The target was a Roadblock/LAMTOR2 domain-containing protein from an Aquificaceae bacterium.

Target sequence: MKNYIVSTIDGLPIENTFNIQKENEVAALTAALSGLSKGLREDLDLGEIGTIIISGDKGCYGMRYIDNERILGMMASDVTSENELLADIDNLTFAMQNNEISINSLAKV

Starting antibody Fv, numbered sequentially along each chain: VH: EVQLQESGTELVKPGASVKISCKASGYTFTDAQMHWVKQRPEQGLEWIGYINPGRRKIKYNEKFKVKATLTADQSSSTAYMQLNSLTSEDSAVYFCKRIPNGRYTESYWGQGTTLTVSS VL: DIELTQSPSSLSASLGGKVTITCKASQDVMYFVGWYQHKPGKGPRLLIHYSSILLPGIPSRFRGSGSGRDYSFSISNLEGGDIATYYCLQYLYGMTFGGGTKLEIK

Backbone model:
Amino acid sequence: MKNYIVSTIDGLPIENTFNIQKENEVAALTAALSGLSKGLREDLDLGEIGTIIISGDKGCYGMRYIDNERILGMMASDVTSENELLADIDNLTFAMQNNEISINSLAKV
Amino acid sequence: EVQLQESGTELVKPGASVKISCKASGYTFTDAQMHWVKQRPEQGLEWIGYINPGRRKIKYNEKFKVKATLTADQSSSTAYMQLNSLTSEDSAVYFCKRIPNGRYTESYWGQGTTLTVSS
Amino acid sequence: DIELTQSPSSLSASLGGKVTITCKASQDVMYFVGWYQHKPGKGPRLLIHYSSILLPGIPSRFRGSGSGRDYSFSISNLEGGDIATYYCLQYLYGMTFGGGTKLEIK
């Protein structure tokens, strides 16, 4: 089972598959770093797809926008290559983009 | 309202190419993925791939990577699928399907395009 | 490439009865399984996504469950309108449809 967190662009956790004590702090930091990276990506004209990888001596943490509202964060142990983490981020981003949620029945009147 | 209007029934010869269209209305064309699905009565449903015009992203089912080419024209809000080197195995109904980029929207399907490949 | 083995390929059942359809993936798909209803002359209709979550407007007599590689779908209190072909779909590693299950009601 893969460990991931889904956050809003406002830094609120929506979904978390690993048991971390600082879910709120991780979600807030993920949103802040992703927002800064979007600005830098735009200023440097790097295109639309942006992934941030933070590599430490005990593991990696990767972040990518799922859509205009949600950000995927994934953690990997020190035995997982960055290429494997990127592949996992690609697959989960695709899957989460294809979870269908309707608002038409919730649409106001 | 969201509407997906596909091109009409096509009758083509083996070896030819065909380009099927899916014209979208009722939403911002660049805010969704457009998926393509092949349906044959005895073989069921097969996912061909998708294009996201807003993010300039395309993904193919490996089985269809050579057979199909997905494109989109933002000015006409139309997605296209070109099928090459047609054979009788390509005779099928082809659906386009919109999947929105936001978290509280639902998918919509085109009416289907019937393709018949015969000599 | 993910294989998705759907069983059975066809079913016959009585009005008011219950049917169960299974799908087995060749690897863990982490709940990213949907269930479609397809009637001739119409586009497929998504009933359930993420293994067990019903789409709005879908009656609770449709149910999905499962985890890992093993997923199931059931219809209770069968109605004539349930005559259709049903497909499972995995959507973690690209998309793969199961082979389909034709449901007849006698």

All structures and binding outcomes here were predicted from modelled complexes, not measured.

Step 1 made heavy-chain Y50K and R103H, whose original residues packed on target F94 and R70, respectively. The variant was predicted to engage the target far less strongly than the starting design, which remained the template. No reliable pose emerged. Replacing an aromatic partner of F94 with a charge may have been costly.

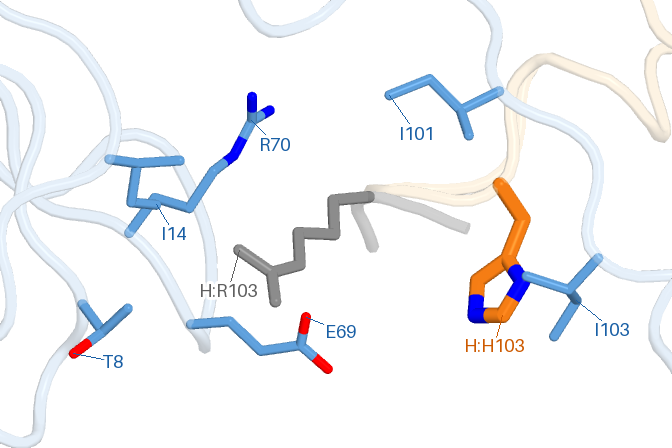
Heavy-chain R103H overlaid on the template pose near target E69 and R70, with the old side chain gray, the new orange and the target blue. Here and below, any dashes link polar atoms that lie close in one sampled model; the text counts only contacts that most of the models share.

Step 2 made heavy-chain Q33F and Y104W. Q33 had hydrogen-bonded to target Q97 and N98, and Y104 lay against target I101. Modelled with the target, the variant seemed a much weaker binder and was dropped. Its placement was uncertain, but phenylalanine could not have supplied the glutamine's hydrogen bonds.

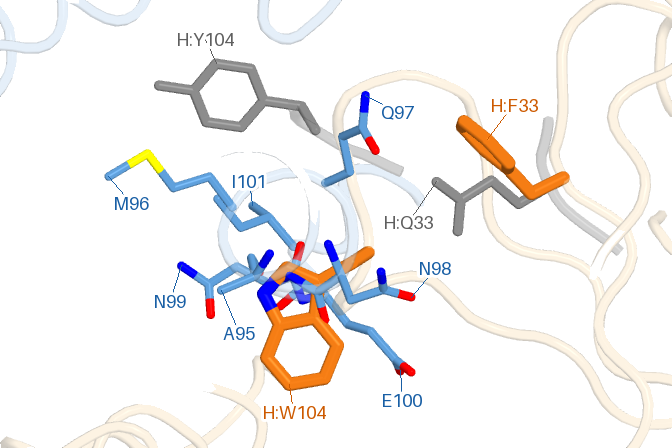
Heavy-chain Q33F and Y104W overlaid on the template pose near target Q97, N98 and I101.

Step 3 made light-chain L55Q and Y91I. L55 had grazed target E100, while Y91 packed on target A95, N98 and N99 and hydrogen-bonded to N99. After these mutations, the binder was predicted to hold on more tightly, and it became the template. I91 kept the packing without the hydrogen bond, Q55 still grazed E100, and heavy-chain R103 reached target I14. A compact hydrophobe apparently sufficed at 91, though neither mutation could be credited alone.

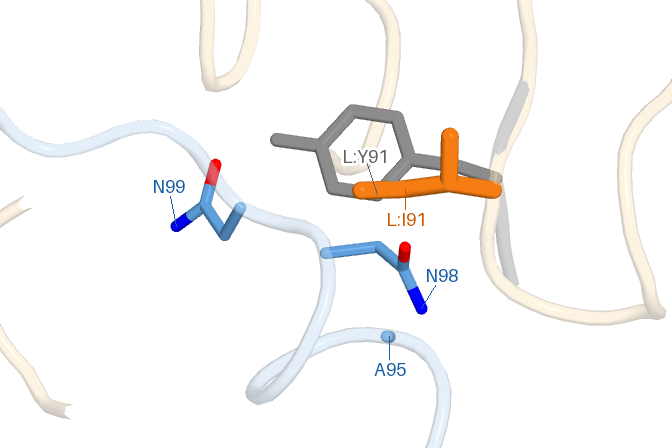
Light-chain Y91I beside target A95, N98 and N99.

Step 4 combined heavy-chain K97R, G102L and S107H with light-chain L92H. K97 had formed a salt bridge and S107 hydrogen bonds with target E100. G102 skimmed target D67 and R70, and L92 packed on target N91 and L92. The prediction was greatly weakened binding, so the template stayed. No dependable pose formed, perhaps because larger residues crowded E100.

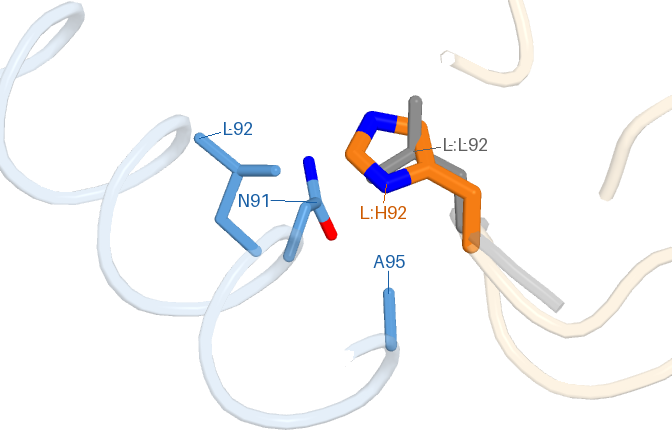
Light-chain L92H overlaid on the template pose near target N91, L92 and A95.

Step 5 made heavy-chain I99V, R103F, Y104L and S107T. In order, the old residues touched target N98; I14 and R70; I101, S102, I103 and L106; and E100. The computed effect on binding was unfavorable, and the set was dropped. V99 and T107 kept their partners and F103 packed on target E69 and R70, but L104 covered only I101 and I103. Heavy-chain T105 also lost its backbone hydrogen bond with I101, suggesting a less settled CDR-H3.

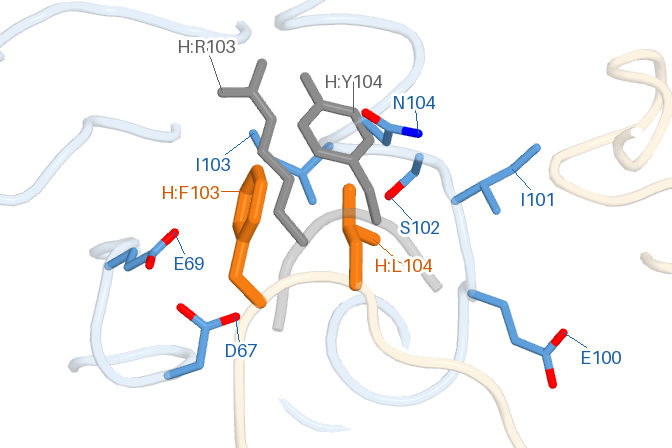
Heavy-chain R103F and Y104L near target E69, I101 and I103.

Step 6 combined heavy-chain Y50L and K59T with light-chain L54F and P56K. Y50 and K59 had packed on target F94, L54 brushed target S105, and P56 rested on target S102 and N104. This variant was predicted to engage far less strongly than the template and was discarded. It had no convincing pose. Shortening two partners of F94 may have left that ring poorly covered.

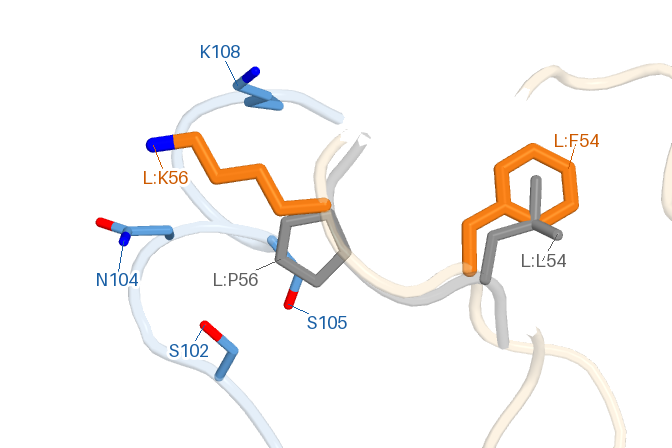
Light-chain L54F and P56K overlaid on the template pose near target S102, N104 and S105.

Step 7 combined heavy-chain G102D and R103S with light-chain L92N and G94A. The heavy-chain pair had bordered target D67, R70 and I14, and the light-chain pair target N91, L92 and F94. The modelled variant seemed a much weaker binder and was not kept. With no trustworthy pose, lost leucine packing and an acid near target D67 were only possible explanations.

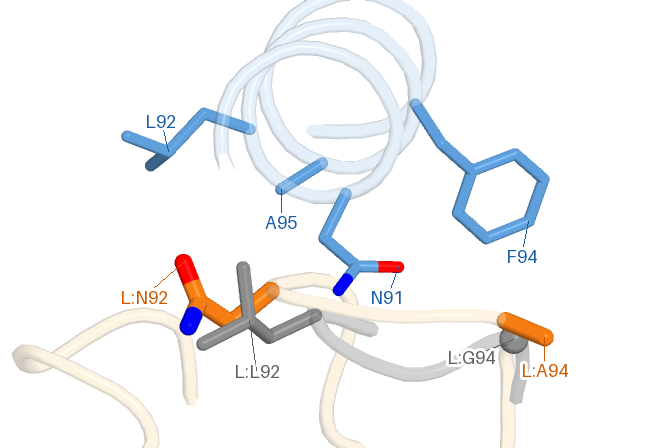
Light-chain L92N and G94A overlaid on the template pose near target N91, L92 and F94.

Step 8 combined heavy-chain R103L and T105R with light-chain M30E and F32W. R103 had packed on target I14 and R70, and T105 had a backbone bond with target I101. M30 touched target K2 and Y4, and F32 lay across target L92, A95, M96 and N99. The binder was now predicted to hold on more tightly and became the template.

R105 kept the backbone bond, packed on target Q97 and I101, and hydrogen-bonded to the backbone of M96 and N99. Arginine's reach and multiple donors plausibly outweighed its closeness to the positive R70. L103 made a backbone bond to target E69, E30 formed a salt bridge with K2, and W32 covered the same patch as before.

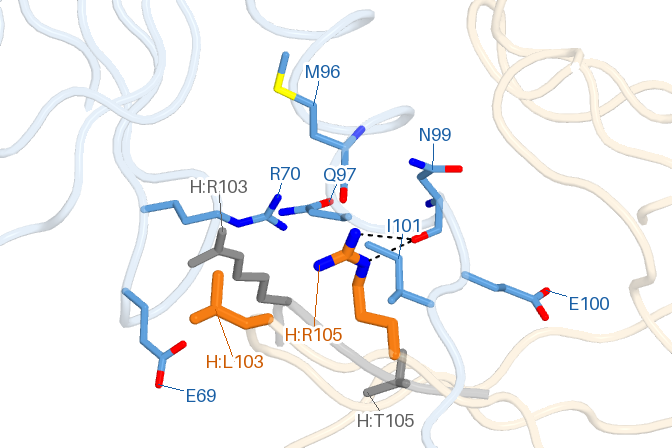
Heavy-chain T105R and R103L near target E69, R70, M96, N99 and I101.

Step 9 combined heavy-chain L103F, Y104S and Y108P with light-chain G94N. L103 had contacted target E69 and R70, Y104 target I103, and Y108 nothing consistently, while G94 grazed target F94. Binding was expected to weaken sharply, and the template stood. F103 lost E69, S104 only brushed target E100, and heavy-chain Q33 lost its bonds to target Q97 and N98. The proline may have distorted the base of CDR-H3.

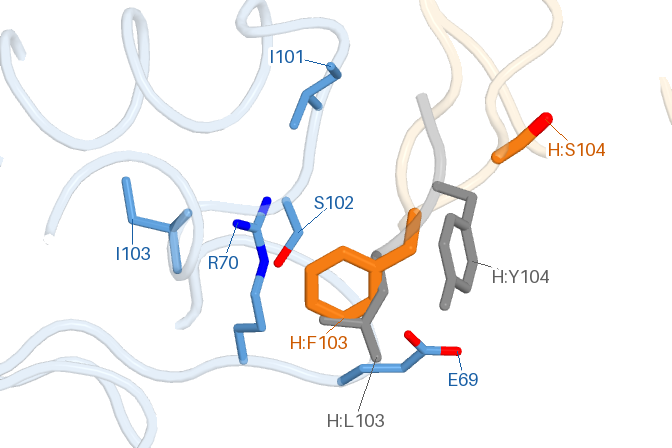
Heavy-chain L103F and Y104S near target E69, R70 and I103.

Step 10 combined heavy-chain K59L, G102T and R105V with light-chain Y93W. K59 had packed on target F94 and Y93 on target N91. G102 skirted target D67, E69 and R70, and R105 bonded to target M96, N99 and I101. The computed effect was strongly unfavorable, so nothing carried forward. L59 and W93 kept their partners and T102 packed on E69, but V105 retained only the I101 backbone bond. Losing the arginine's network was a likely cause.

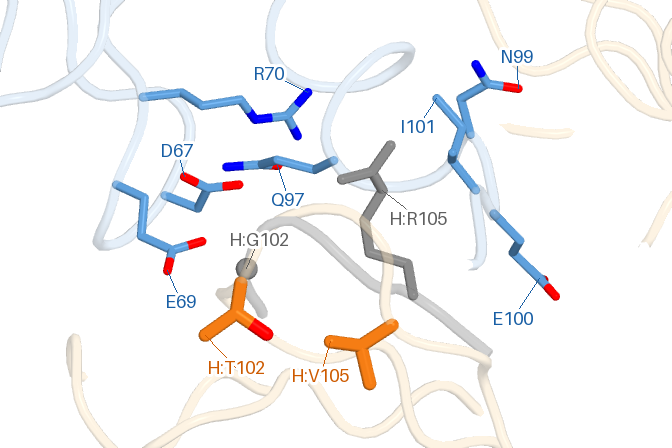
Heavy-chain R105V and G102T near target E69, N99 and I101.

Step 11 combined heavy-chain H35L and G102L with light-chain W32G and I91V. H35 had hydrogen-bonded to target N98, and G102 skirted target D67, E69 and R70. W32 covered target L92, A95, M96 and N99, sharing A95 and N99 with I91. Predicted engagement was far weaker than the template's, and the variant was dropped. No firm pose emerged. Removing a large ring and a hydrogen-bond partner probably undermined the grip on this helix.

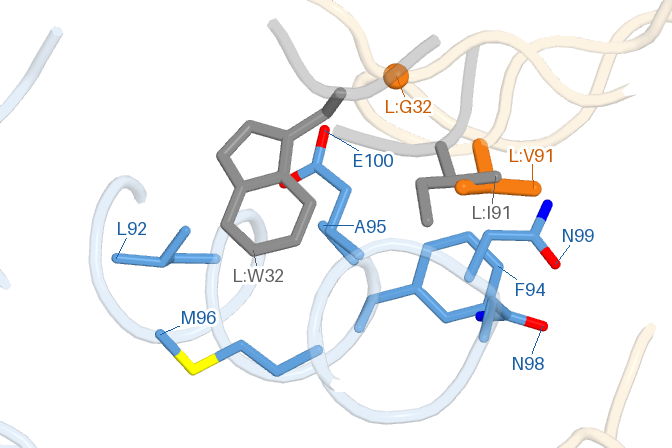
Light-chain I91V and W32G near target A95, M96 and N99.

Step 12 combined heavy-chain L103R and R105T with light-chain W32F and I91V. The heavy-chain pair had contacted target E69, R70 and the stretch from M96 to I101, and the light-chain pair target L92, A95, M96 and N99. In the model this seemed a much weaker binder, and it was discarded. R103 gained a salt bridge with E69, F32 kept its patch, and V91 traded N99 for target N98. T105 held only the I101 backbone bond, again pointing to the missing arginine.

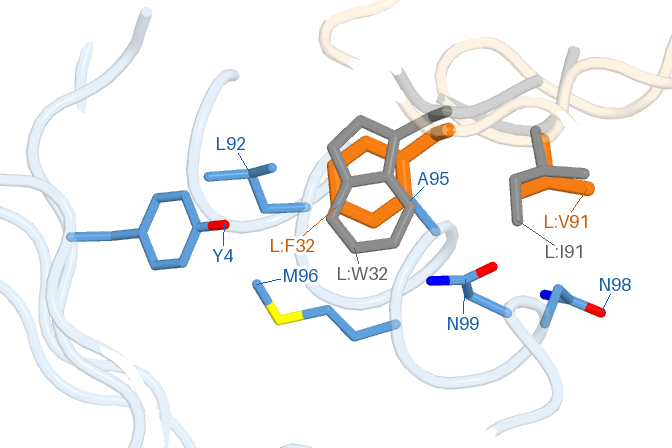
Light-chain W32F and I91V near target A95, M96, N98 and N99.

Step 13 combined heavy-chain S107D with light-chain W32F, L92F and G94I. S107 had hydrogen-bonded to target E100, and the light-chain residues lined the target helix from N91 onward. Afterwards the binder was predicted to hold on far more loosely, leaving the template unchanged. The pose was unresolved, but aspartate could have repelled E100, and bulk at 92 and 94 could have crowded the helix.

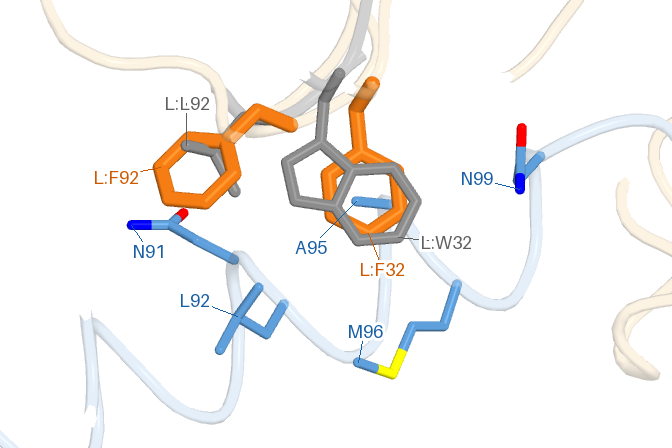
Light-chain W32F and L92F overlaid on the template pose near target N91, L92 and M96.

Step 14 made heavy-chain F29S, I99T, N101L and E106R. F29 and N101 had no lasting target contact, I99 packed on target N98, and E106 on target S102. The prediction was stronger binding, and the variant became the template. L101 packed on target D67 and Q97, and heavy-chain G102 gained a backbone bond to target R70. S29 stayed out of contact, while T99 and R106 touched only lightly. The added packing may have offset the lost salt bridge between heavy-chain K97 and target E100.

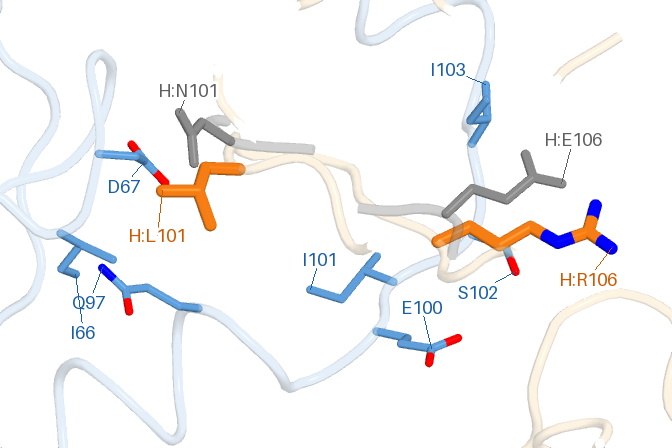
Heavy-chain E106R and N101L near target D67, Q97 and E100.

Step 15 combined heavy-chain L103R and Y104E with light-chain E30M and W32F. L103 had contacted target E69 and R70, Y104 target I101, E30 target K2, and W32 its usual helical patch. The computed effect was roughly neutral, and the template stayed. R103 grazed E69 and I101, E104 packed on target I103, M30 covered target K2 and Y4, and F32 kept the patch. The bridge from heavy-chain K97 to target E100 returned. Reversing three mutations from step 8 at no apparent cost suggested that the fourth, heavy-chain T105R, mattered most.

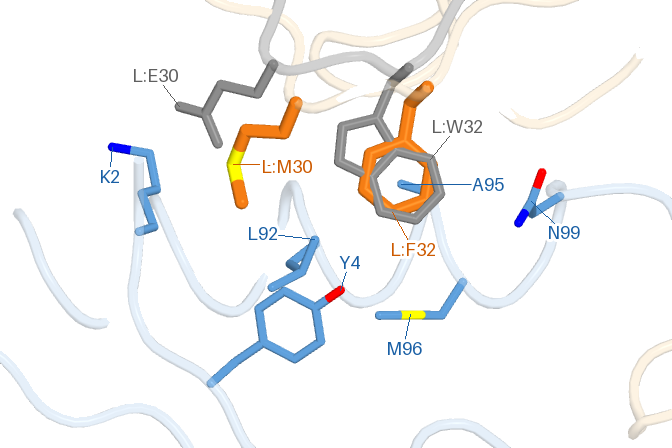
Light-chain W32F and E30M near target K2, Y4 and M96.

The best design came from step 14, carried the mutations of steps 3 and 8 as well, and was predicted to bind far better than the start: VH: EVQLQESGTELVKPGASVKISCKASGYTSTDAQMHWVKQRPEQGLEWIGYINPGRRKIKYNEKFKVKATLTADQSSSTAYMQLNSLTSEDSAVYFCKRTPLGLYRRSYWGQGTTLTVSS VL: DIELTQSPSSLSASLGGKVTITCKASQDVEYWVGWYQHKPGKGPRLLIHYSSILQPGIPSRFRGSGSGRDYSFSISNLEGGDIATYYCLQILYGMTFGGGTKLEIK

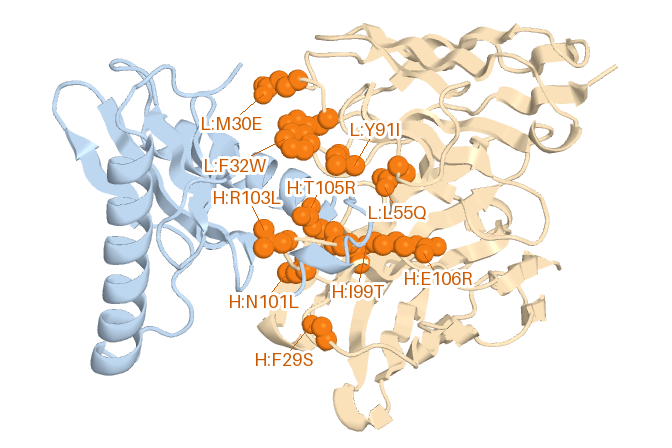
The final complex, with the target pale blue, the binder pale orange and the changed side chains as orange spheres.

The predictions favored a binder that gripped the target from N91 to I101. Target F94 was enclosed by heavy-chain H35, W47, Y50 and K59 and light-chain M95. The rest of that helix suited an aromatic at light-chain 32 and aliphatic residues at light-chain 91 and 92. Polar partners served target Q97 and N98 (heavy-chain Q33 and H35) and E100 (heavy-chain S107 and light-chain Y36). Arginine at heavy-chain 105, reaching the target backbone, had the best support, with leucine at heavy-chain 101 a plausible addition. Heavy-chain 103 and light-chain 30 appeared more tolerant.

The predictions disfavored shortening heavy-chain R105, removing the rings at heavy-chain 50 or light-chain 32, making heavy-chain 33 or 35 nonpolar, and placing an acid at heavy-chain 107. Replacing light-chain L92, light-chain G94 or heavy-chain G102 also fared poorly. Because mutations always came in groups, each of these preferences remained an inference.